Scientist: The target is a PPC domain-containing protein, with this sequence: MKRYSLVSPSLGPDMEWTRSGDDVFVRLDPGEEIHATLQLLADEIGFDAAAITSGIGRTRNSTYGYMDDNHRYHRVTLDGGSELVTLQGNLARRESGEAFTHLHATFSDDDLKPHAGHMFSATVHVVAEIHLRLLTEAIMTRCPLENSEFVALKFD

The starting minibinder is: GKELSAEEKEEQKEARKALKEEYREFRAMAQEFKTDNPKDEPIIEELKALLAKYWKILRNKDVSPKEYEKAIEELRKLKAAVEEFMKKQQQ

The predicted pose of the binder on its target:
């Protein structure tokens, strides 16, 4: 495997996807992290904007949280496995052209209690099955804000 | 800046669409470049800089059709150069 490239080599089982028109379904396999894998998918297929409309599966060590009034993120990690009940958000490009995903999720723990918020990371434990609706004509850009951890969405 | 005429807006849209297609082709080719040789690391950094440069032009909706067309010509030359380099690397 070559060590130097623009995109990192895959770090786990290969994802599999299918496309019909502007709809993409992707299956993520155990060990794949959802943000990183969706960003890799954007580079593999070559799209620059999409809605993530649904996602289901089972993840582990999922990290989620919220933004406070000082524009700082607060996060917690669900230790171990949980059901991925909802996943939604969008894919866009940073000002440099690198893929950027903004995702919110709901996880259900083994007591079937819900946990929801801004998703920072989630590693697939069993599977994740995710739908994207591609916006093939659009350019959406993620732009940093002064004094904020929020990266704003701008339309170009 | 100054508002573009209706004809200039149409020319801009067509040129921007063409630049988008050319940029995506260049990006796909650049992503295929891989190496184990640490002396090639500056080439990876240059490709990153080129991708960022042309992305910035593409996302700017106020750029003239001529600027988009110049970027298209530059990307075509860069794509040809990267293709040639990758062929030599396979020797």
């Amino acid at each position: 495997m070559k060590r130097y490239s623009l995109v990192s080599p895959s770090l786990g089982p290969d994802m599999e996807w299918t496309r019909s028109g502007d709809d993409v379904f992707v299956r993520l396999d155990p060990g794949e992290e959802i943000h990183a894998t969706l960003q890799l998918l954007a580079d593999e297929i070559g799209f620059d904007a999409a809605a993530i409309t649904s996602g289901i599966g089972r993840t582990r060590n999922s990290t989620y949280g919220y933004m406070d009034d000082n524009h700082r993120y607060h996060r917690v990690t669900l230790d171990g496995g949980s059901e991925l009940v909802t996943l939604q958000g969008n894919l866009a490009r940073r000002e440099s052209g690198e893929a950027f995903t903004h995702l919110h999720a709901t996880f259900s723990d083994d007591d079937l209690k819900p946990h929801a918020g801004h998703m920072f990371s989630a590693t697939v434990h069993v599977v994740a099955e995710i739908h994207l609706r591609l916006l093939t004509e659009a350019i959406m850009t993620r732009c940093p804000l002064e004094n904020s951890e929020f990266v704003a969405l701008k339309f170009d | 800046g100054k508002e573009l005429s209706a004809e200039e807006k149409e020319e801009q849209k067509e040129a921007r669409k063409a630049l988008k297609e050319e940029y995506r082709e260049f990006r796909a080719m650049a992503q295929e470049f891989k190496t184990d040789n640490p002396k090639d690391e500056p080439i990876i950094e240059e490709l990153k800089a080129l991708l960022a440069k042309y992305w910035k032009i593409l996302r700017n909706k106020d750029v003239s059709p001529k600027e988009y067309e110049k970027a298209i010509e530059e990307l075509r030359k860069l794509k040809a150069a990267v293709e040639e380099f990758m062929k030599k690397q396979q020797q």

Colleague: Every structure and binding verdict here comes from computation rather than experiment.

Scientist: Evaluate methionine in place of the binder's Lys20, in helix 1: better, worse or equivalent?

Colleague: Far better, by prediction. Lysine hydrogen-bonds to the backbone of the target's Glu137, whereas methionine packs against Glu137 and Ile139. A flexible, nonpolar chain probably suits this loop's hydrophobic isoleucine. The binder's Lys17 also gains a salt bridge to Glu137. This mutant becomes the template, the design that later replacements build on.

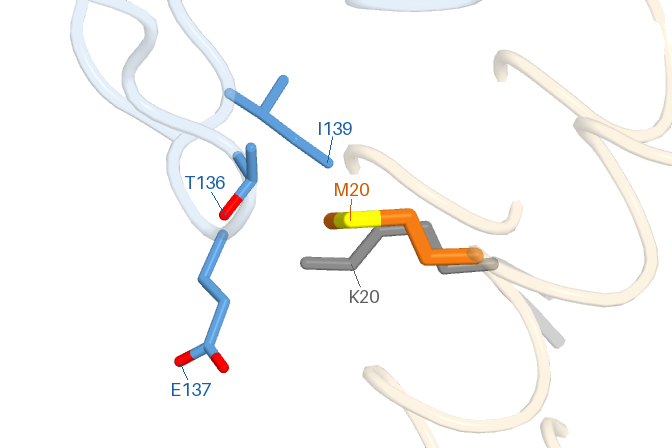
Methionine in place of Lys20 near the target's Thr136, Glu137 and Ile139, with the old side chain gray, the new one orange and target residues blue. Only one of the repeated predictions is pictured each time, with dashes for its possible hydrogen bonds; only those that persist from model to model count as bonds in the text.

Scientist: Consider tyrosine in place of Trp55, in helix 2. Does it raise, lower or preserve binding?

Colleague: It lowers predicted binding. Tryptophan lies against the target's Asp48, Arg93, Gly97 and Ile139 and hydrogen-bonds to the backbone of Arg94. Tyrosine reaches Arg93, Glu95 and Gly97 but loses the rest, so its smaller ring seems to cover the site less well. Trp55 stays.

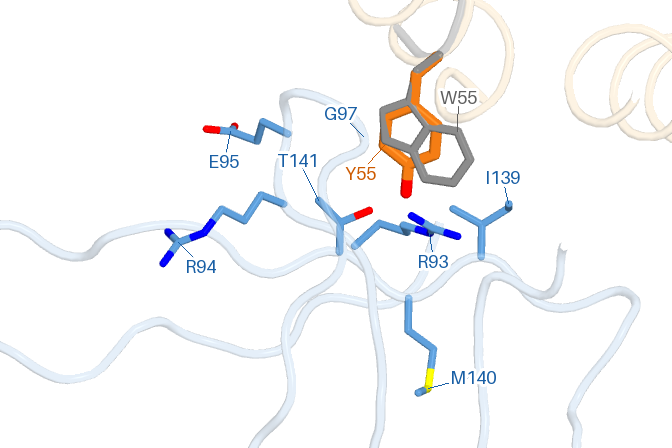
Tyrosine in place of Trp55, with target residues including Arg93, Gly97 and Ile139.

Scientist: With lysine in place of Ala81, in helix 3, does the binder attach better?

Colleague: No, about as before in the prediction. Neither residue makes lasting contact with the target, so the added charge has no partner there. The template keeps alanine.

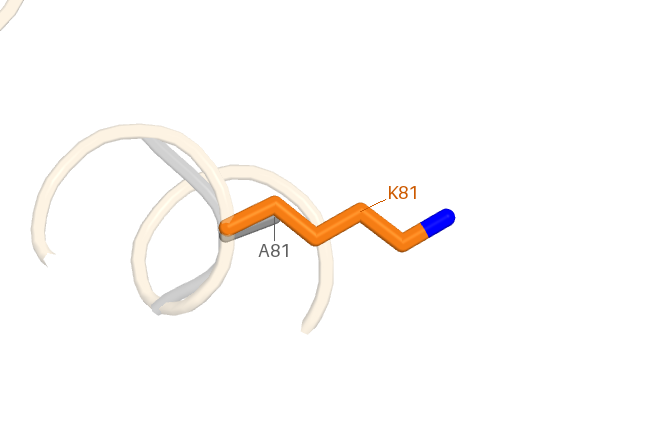
Lysine in place of Ala81, with no target residue close enough to draw.

Scientist: Claim: the mutant with glutamine in place of Arg24, in helix 1, beats the template. Agree or disagree?

Colleague: Disagree; it is predicted to bind far worse. Arginine forms a salt bridge with the target's Asp48 and hydrogen-bonds to the backbones of Gly46 and Thr136. Shorter, neutral glutamine manages only a hydrogen bond to Asp48. Tying these loops together probably takes arginine's reach and charge, so it stays.

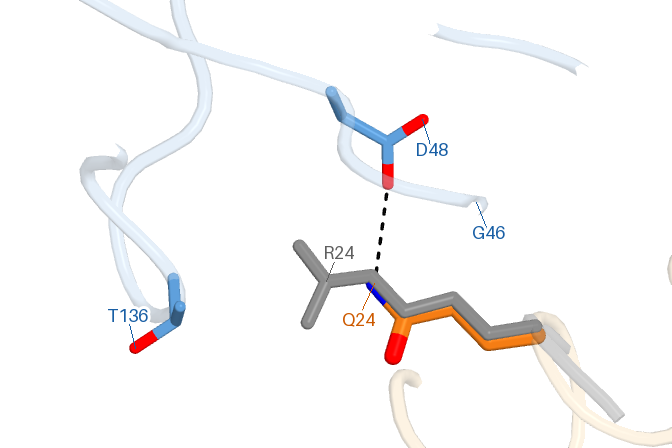
Glutamine in place of Arg24, beside the target's Gly46, Asp48 and Thr136.

Scientist: Assume glutamate in place of Leu47 and tryptophan in place of Arg59, both in helix 2. Is binding predicted to drop?

Colleague: Yes, steeply. Leucine packs against the target's Leu6, a hydrophobic contact that glutamate gives up. Arginine rests against the acidic Glu95 and Asp156; tryptophan keeps Glu95 but trades Asp156 for Thr141 and Cys143. Either change could be costly, and this mutant cannot separate them. Neither is kept.

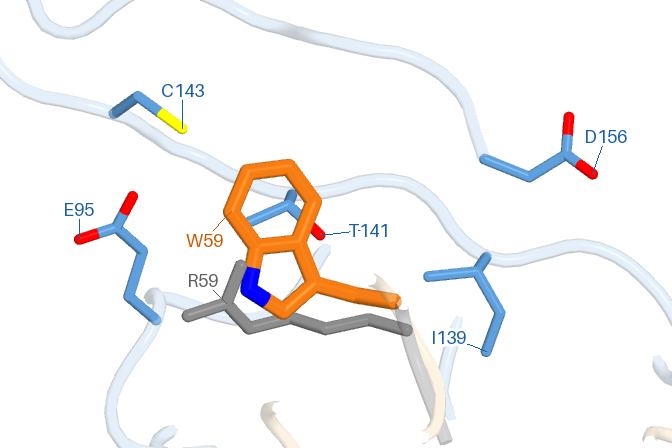
Tryptophan in place of Arg59, with target residues including Glu95, Thr141, Cys143 and Asp156.

Scientist: Evaluate tyrosine in place of Arg16, in helix 1: better, worse or equivalent?

Colleague: Far worse, as modelled. Arginine hydrogen-bonds to the backbone of the target's Asp156. With tyrosine, the binder has no reliable predicted placement, so its contacts cannot be interpreted. Losing a positive charge near an acidic residue may contribute. Arg16 stays.

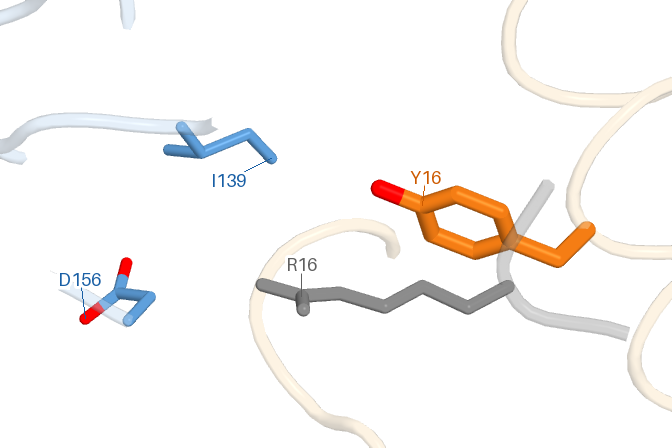
Tyrosine in place of Arg16, with the target's Ile139 and Asp156.

Scientist: Consider serine in place of Lys34, in helix 1. What happens to binding?

Colleague: It is predicted to be preserved. Lysine lies against the target's Arg3 and Ser5, while serine hydrogen-bonds to Arg3. One modest contact apparently substitutes for another, and lysine's charge seems dispensable. The template is unchanged.

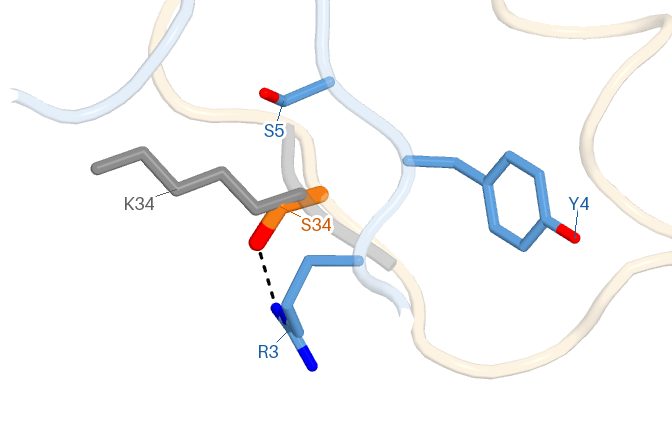
Serine in place of Lys34, beside the target's Arg3, Tyr4 and Ser5.

Scientist: And with phenylalanine in place of Lys34, does the binder attach better?

Colleague: No, it is expected to attach less well. Phenylalanine keeps no stable hold on Arg3 or Ser5, and the neighboring binder residue Thr35 loses its backbone hydrogen bond and packing with the target's Tyr4. Since serine is tolerated, the bulky nonpolar ring is a likelier cause than the missing charge. Lys34 stays.

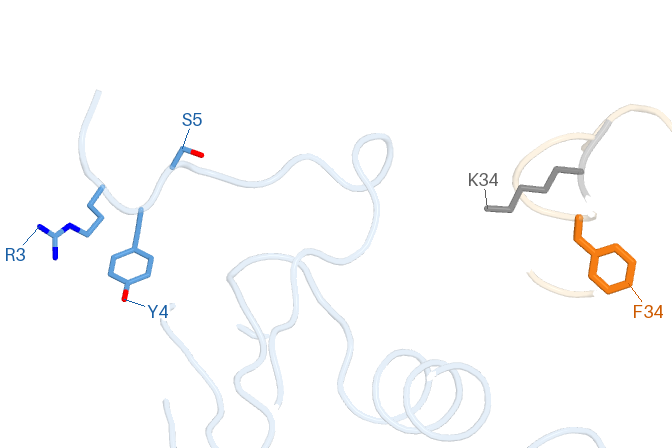
Phenylalanine in place of Lys34, beside the target's Arg3, Tyr4 and Ser5.

Scientist: Claim: phenylalanine in place of Arg59, on its own, improves on the template. Agree or disagree?

Colleague: Disagree; predicted binding is far worse. The ring packs against the target's Thr141 and abandons Glu95 and Asp156. Those acidic residues probably favor a long, positive side chain. That also fits the mutant with tryptophan here, although it carries a second replacement. Arginine remains.

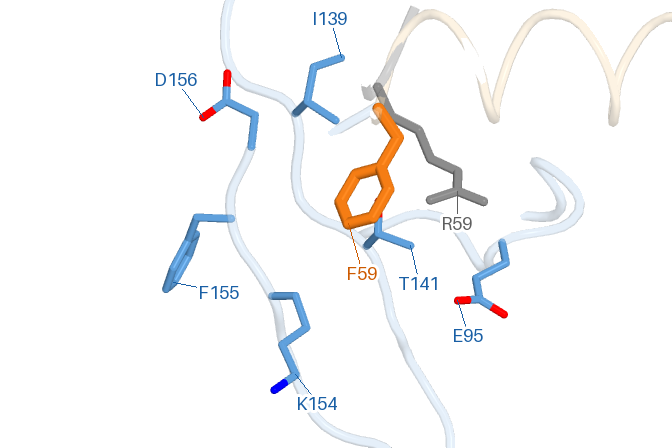
Phenylalanine in place of Arg59, with target residues including Glu95, Thr141 and Asp156.

Scientist: Assume valine in place of Glu41, in helix 2. Is binding predicted to drop?

Colleague: No, it is predicted to stay level. Both side chains pack against the target's Tyr4, which suggests that this contact needs some carbon surface but no particular charge. The template keeps glutamate.

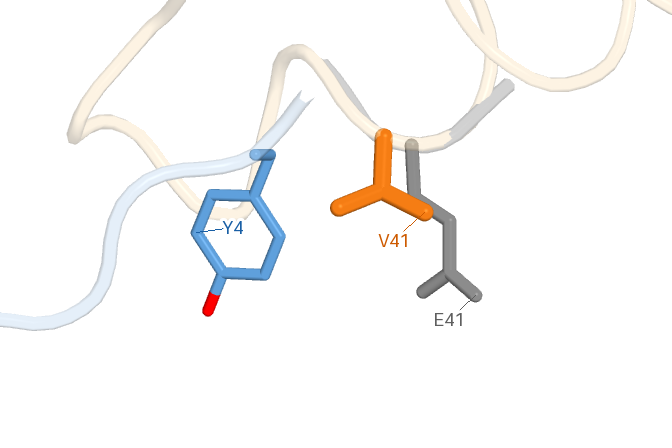
Valine in place of Glu41, beside the target's Tyr4.

Scientist: Evaluate isoleucine in place of Asp36, in helix 1: better, worse or equivalent?

Colleague: Worse, by prediction. Aspartate only grazes the target's Lys2, Arg3 and Tyr4, and isoleucine makes no lasting contact. The binder shifts, with its Gln31 leaving the target's Val7 and its Lys34 leaving Arg3 and Ser5. A negative charge may help position it beside this basic stretch, though such faint contacts prove little. Asp36 stays.

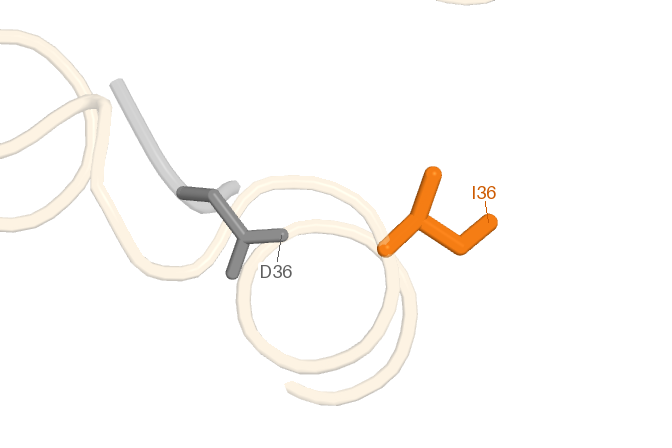
Isoleucine in place of Asp36, with the old binder laid onto the new pose and no target residue close enough to draw.

Scientist: Consider tyrosine in place of Met20. Does it raise, lower or preserve binding?

Colleague: It lowers predicted binding sharply. Tyrosine keeps methionine's packing against the target's Glu137 and Ile139, and adds packing and a hydrogen bond with Asp48. But the binder loses its salt bridges from Arg24 to Asp48 and from Lys17 to Glu137. The rigid ring seems to displace more valuable interactions than it adds, so methionine stays.

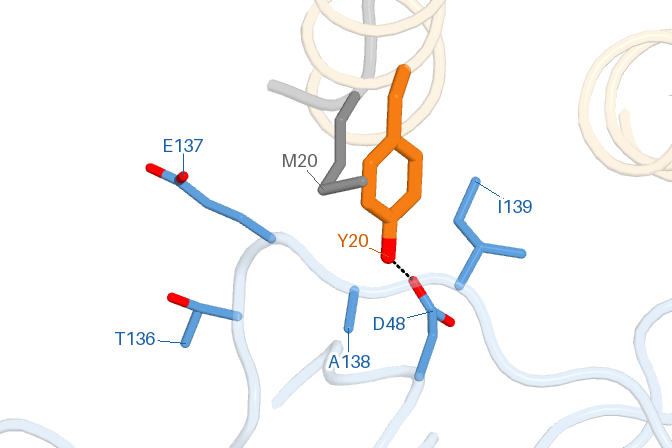
Tyrosine in place of Met20, with target residues including Asp48, Glu137 and Ile139.

Scientist: With histidine in place of Arg24, does the binder attach better?

Colleague: No, far less well in the model. Histidine packs against and hydrogen-bonds to the target's Gly46 and Asp48, but lacks arginine's salt bridge and its bond to Thr136. The binder's Arg27 also moves its salt bridge from Asp48 to Asp43. As with glutamine, hydrogen bonding seems a poor substitute for charge and length. Arg24 stays.

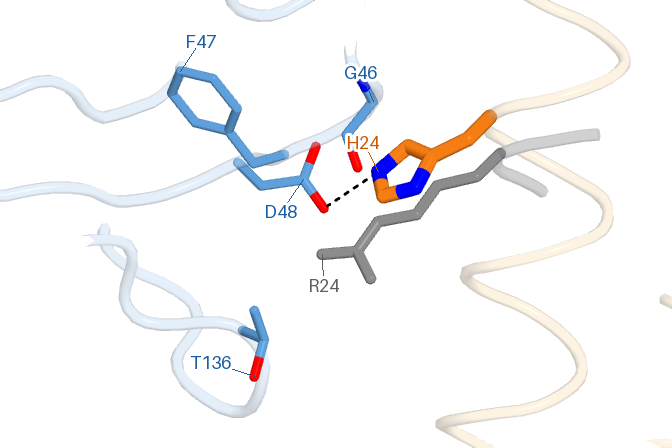
Histidine in place of Arg24, beside the target's Gly46, Phe47, Asp48 and Thr136.

Scientist: Claim: valine in place of Gln31, in helix 1, makes a better binder. Agree or disagree?

Colleague: Agree, it is predicted to bind better. Glutamine packs against the target's Leu6 and Val7, and valine against Val7 and Asp43. The binder's Arg27 gains a salt bridge to Asp43, and its Arg24 now packs against Gly46. The compact side chain may let helix 1 settle closer. This mutant is the new template.

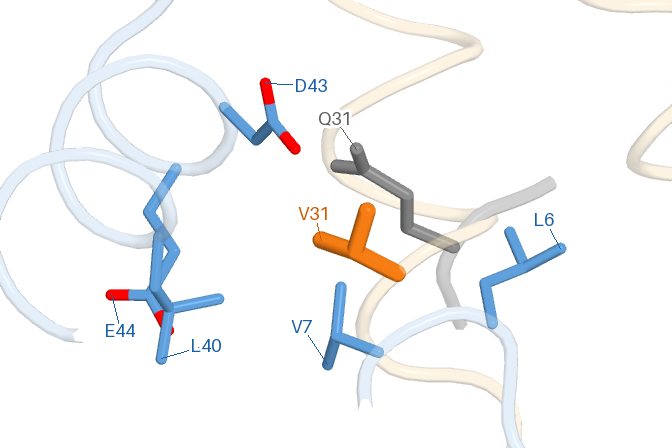
Valine in place of Gln31, with target residues including Leu6, Val7 and Asp43.

Scientist: Assume tyrosine in place of Trp55 on this template. Is binding predicted to drop?

Colleague: Yes, by a lot. Tyrosine touches the target's Arg93, Glu95, Gly97 and Ile139 and hydrogen-bonds to Thr141. However, it gives up tryptophan's packing with Asp48 and Ser96 and its hydrogen bond to the backbone of Glu95. Both templates lose the Asp48 contact with tyrosine, suggesting that tryptophan's breadth matters. It stays.

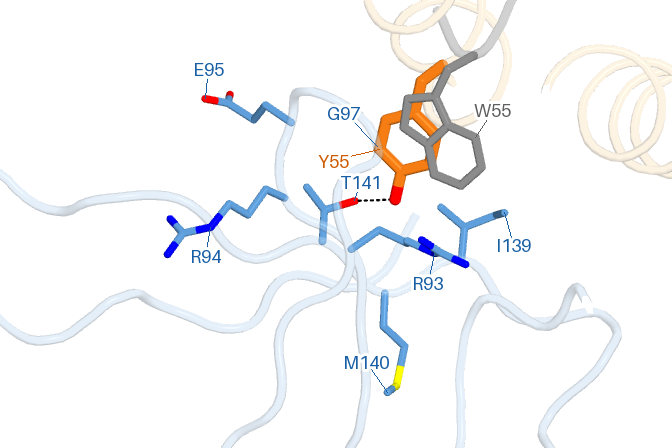
Tyrosine in place of Trp55, with target residues including Arg93, Glu95, Ile139 and Thr141.

Scientist: Evaluate arginine in place of Ala52, in helix 2, together with tyrosine in place of Trp55.

Colleague: A far worse binder, by prediction. In the template, alanine just brushes the target's Ser96, beside tryptophan's broad footprint. The mutant has no dependable modelled position, so contacts cannot explain the result. Tyrosine is already costly alone; arginine does not rescue it, and its own effect is unknown. Neither is kept.

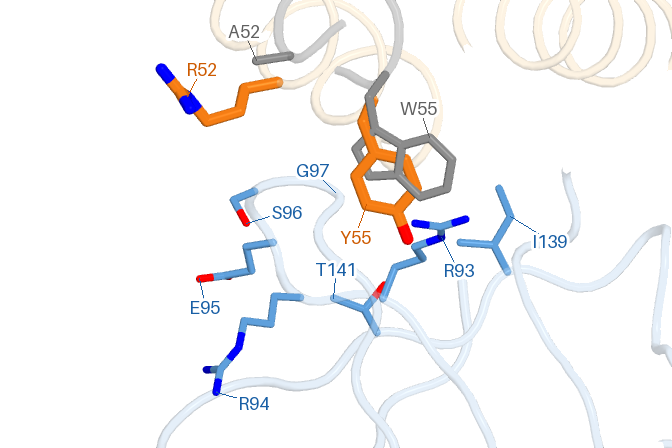
Arginine in place of Ala52 and tyrosine in place of Trp55, with target residues including Arg93, Glu95 and Ser96.

Scientist: Consider phenylalanine in place of Leu19 and leucine in place of Thr35, both in helix 1. What happens to binding?

Colleague: The pair raises predicted binding. Neither residue at 19 makes lasting contact with the target. Threonine has packing and a backbone hydrogen bond with the target's Tyr4, whereas leucine packs against Leu40, in a target helix. Meanwhile, the binder's Pro38 leaves Tyr4, its Asp36 loses a salt bridge to Arg3, and its Met20 leaves Ile139. The leucine pairing is a plausible hydrophobic gain, but neither replacement is tested alone. Both are kept.

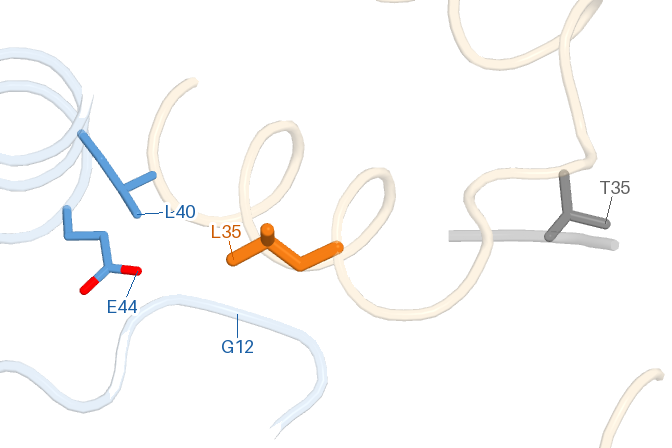
Leucine in place of Thr35, near the target's Gly12, Leu40 and Glu44, with the old binder laid onto the new pose.

Scientist: Which design is best overall?

Colleague: That last mutant, carrying Phe19, Met20, Val31 and Leu35. It has a confidently modelled interface and is predicted to bind far better than the starting design. Its sequence is: GKELSAEEKEEQKEARKAFMEEYREFRAMAVEFKLDNPKDEPIIEELKALLAKYWKILRNKDVSPKEYEKAIEELRKLKAAVEEFMKKQQQ

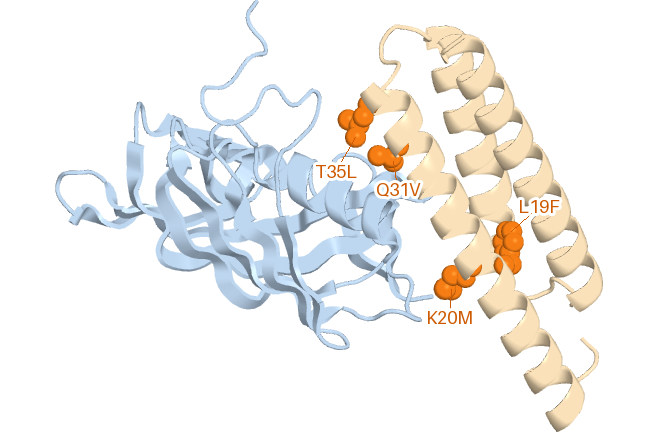
The whole final complex, with the target pale blue, the binder pale orange and side chains that differ from the start shown as orange spheres.

Scientist: So what does this target want from a binder?

Colleague: The predictions favor positive side chains facing its acidic residues. The binder's Arg24 pairs with Asp48 and reaches the backbone of Thr136, and its Arg59 pairs with Asp156. Lys17 with Glu137, and Arg27 with Asp43 and Asp48, extend the pattern, though neither binder position is varied.

They also favor the broad ring of Trp55, spanning the target's Asp48, Arg93, Ser96, Gly97 and Ile139, with the binder's Leu58 also against Ile139. Along helix 1, they prefer compact valine at 31 and, together with Phe19, leucine at 35 facing the target's Leu40. Flexible methionine is preferred at 20, although it has no steady target contact in the final model.

Binder positions 41 and 81 tolerate the replacements tried, and 34 accepts serine. The predictions argue against shorter, neutral residues at 24, tyrosine at 16, 20 or 55, an aromatic ring at 34 or 59, and isoleucine at 36. Above all, they disfavor new contacts that come at the expense of the salt bridges to Asp48.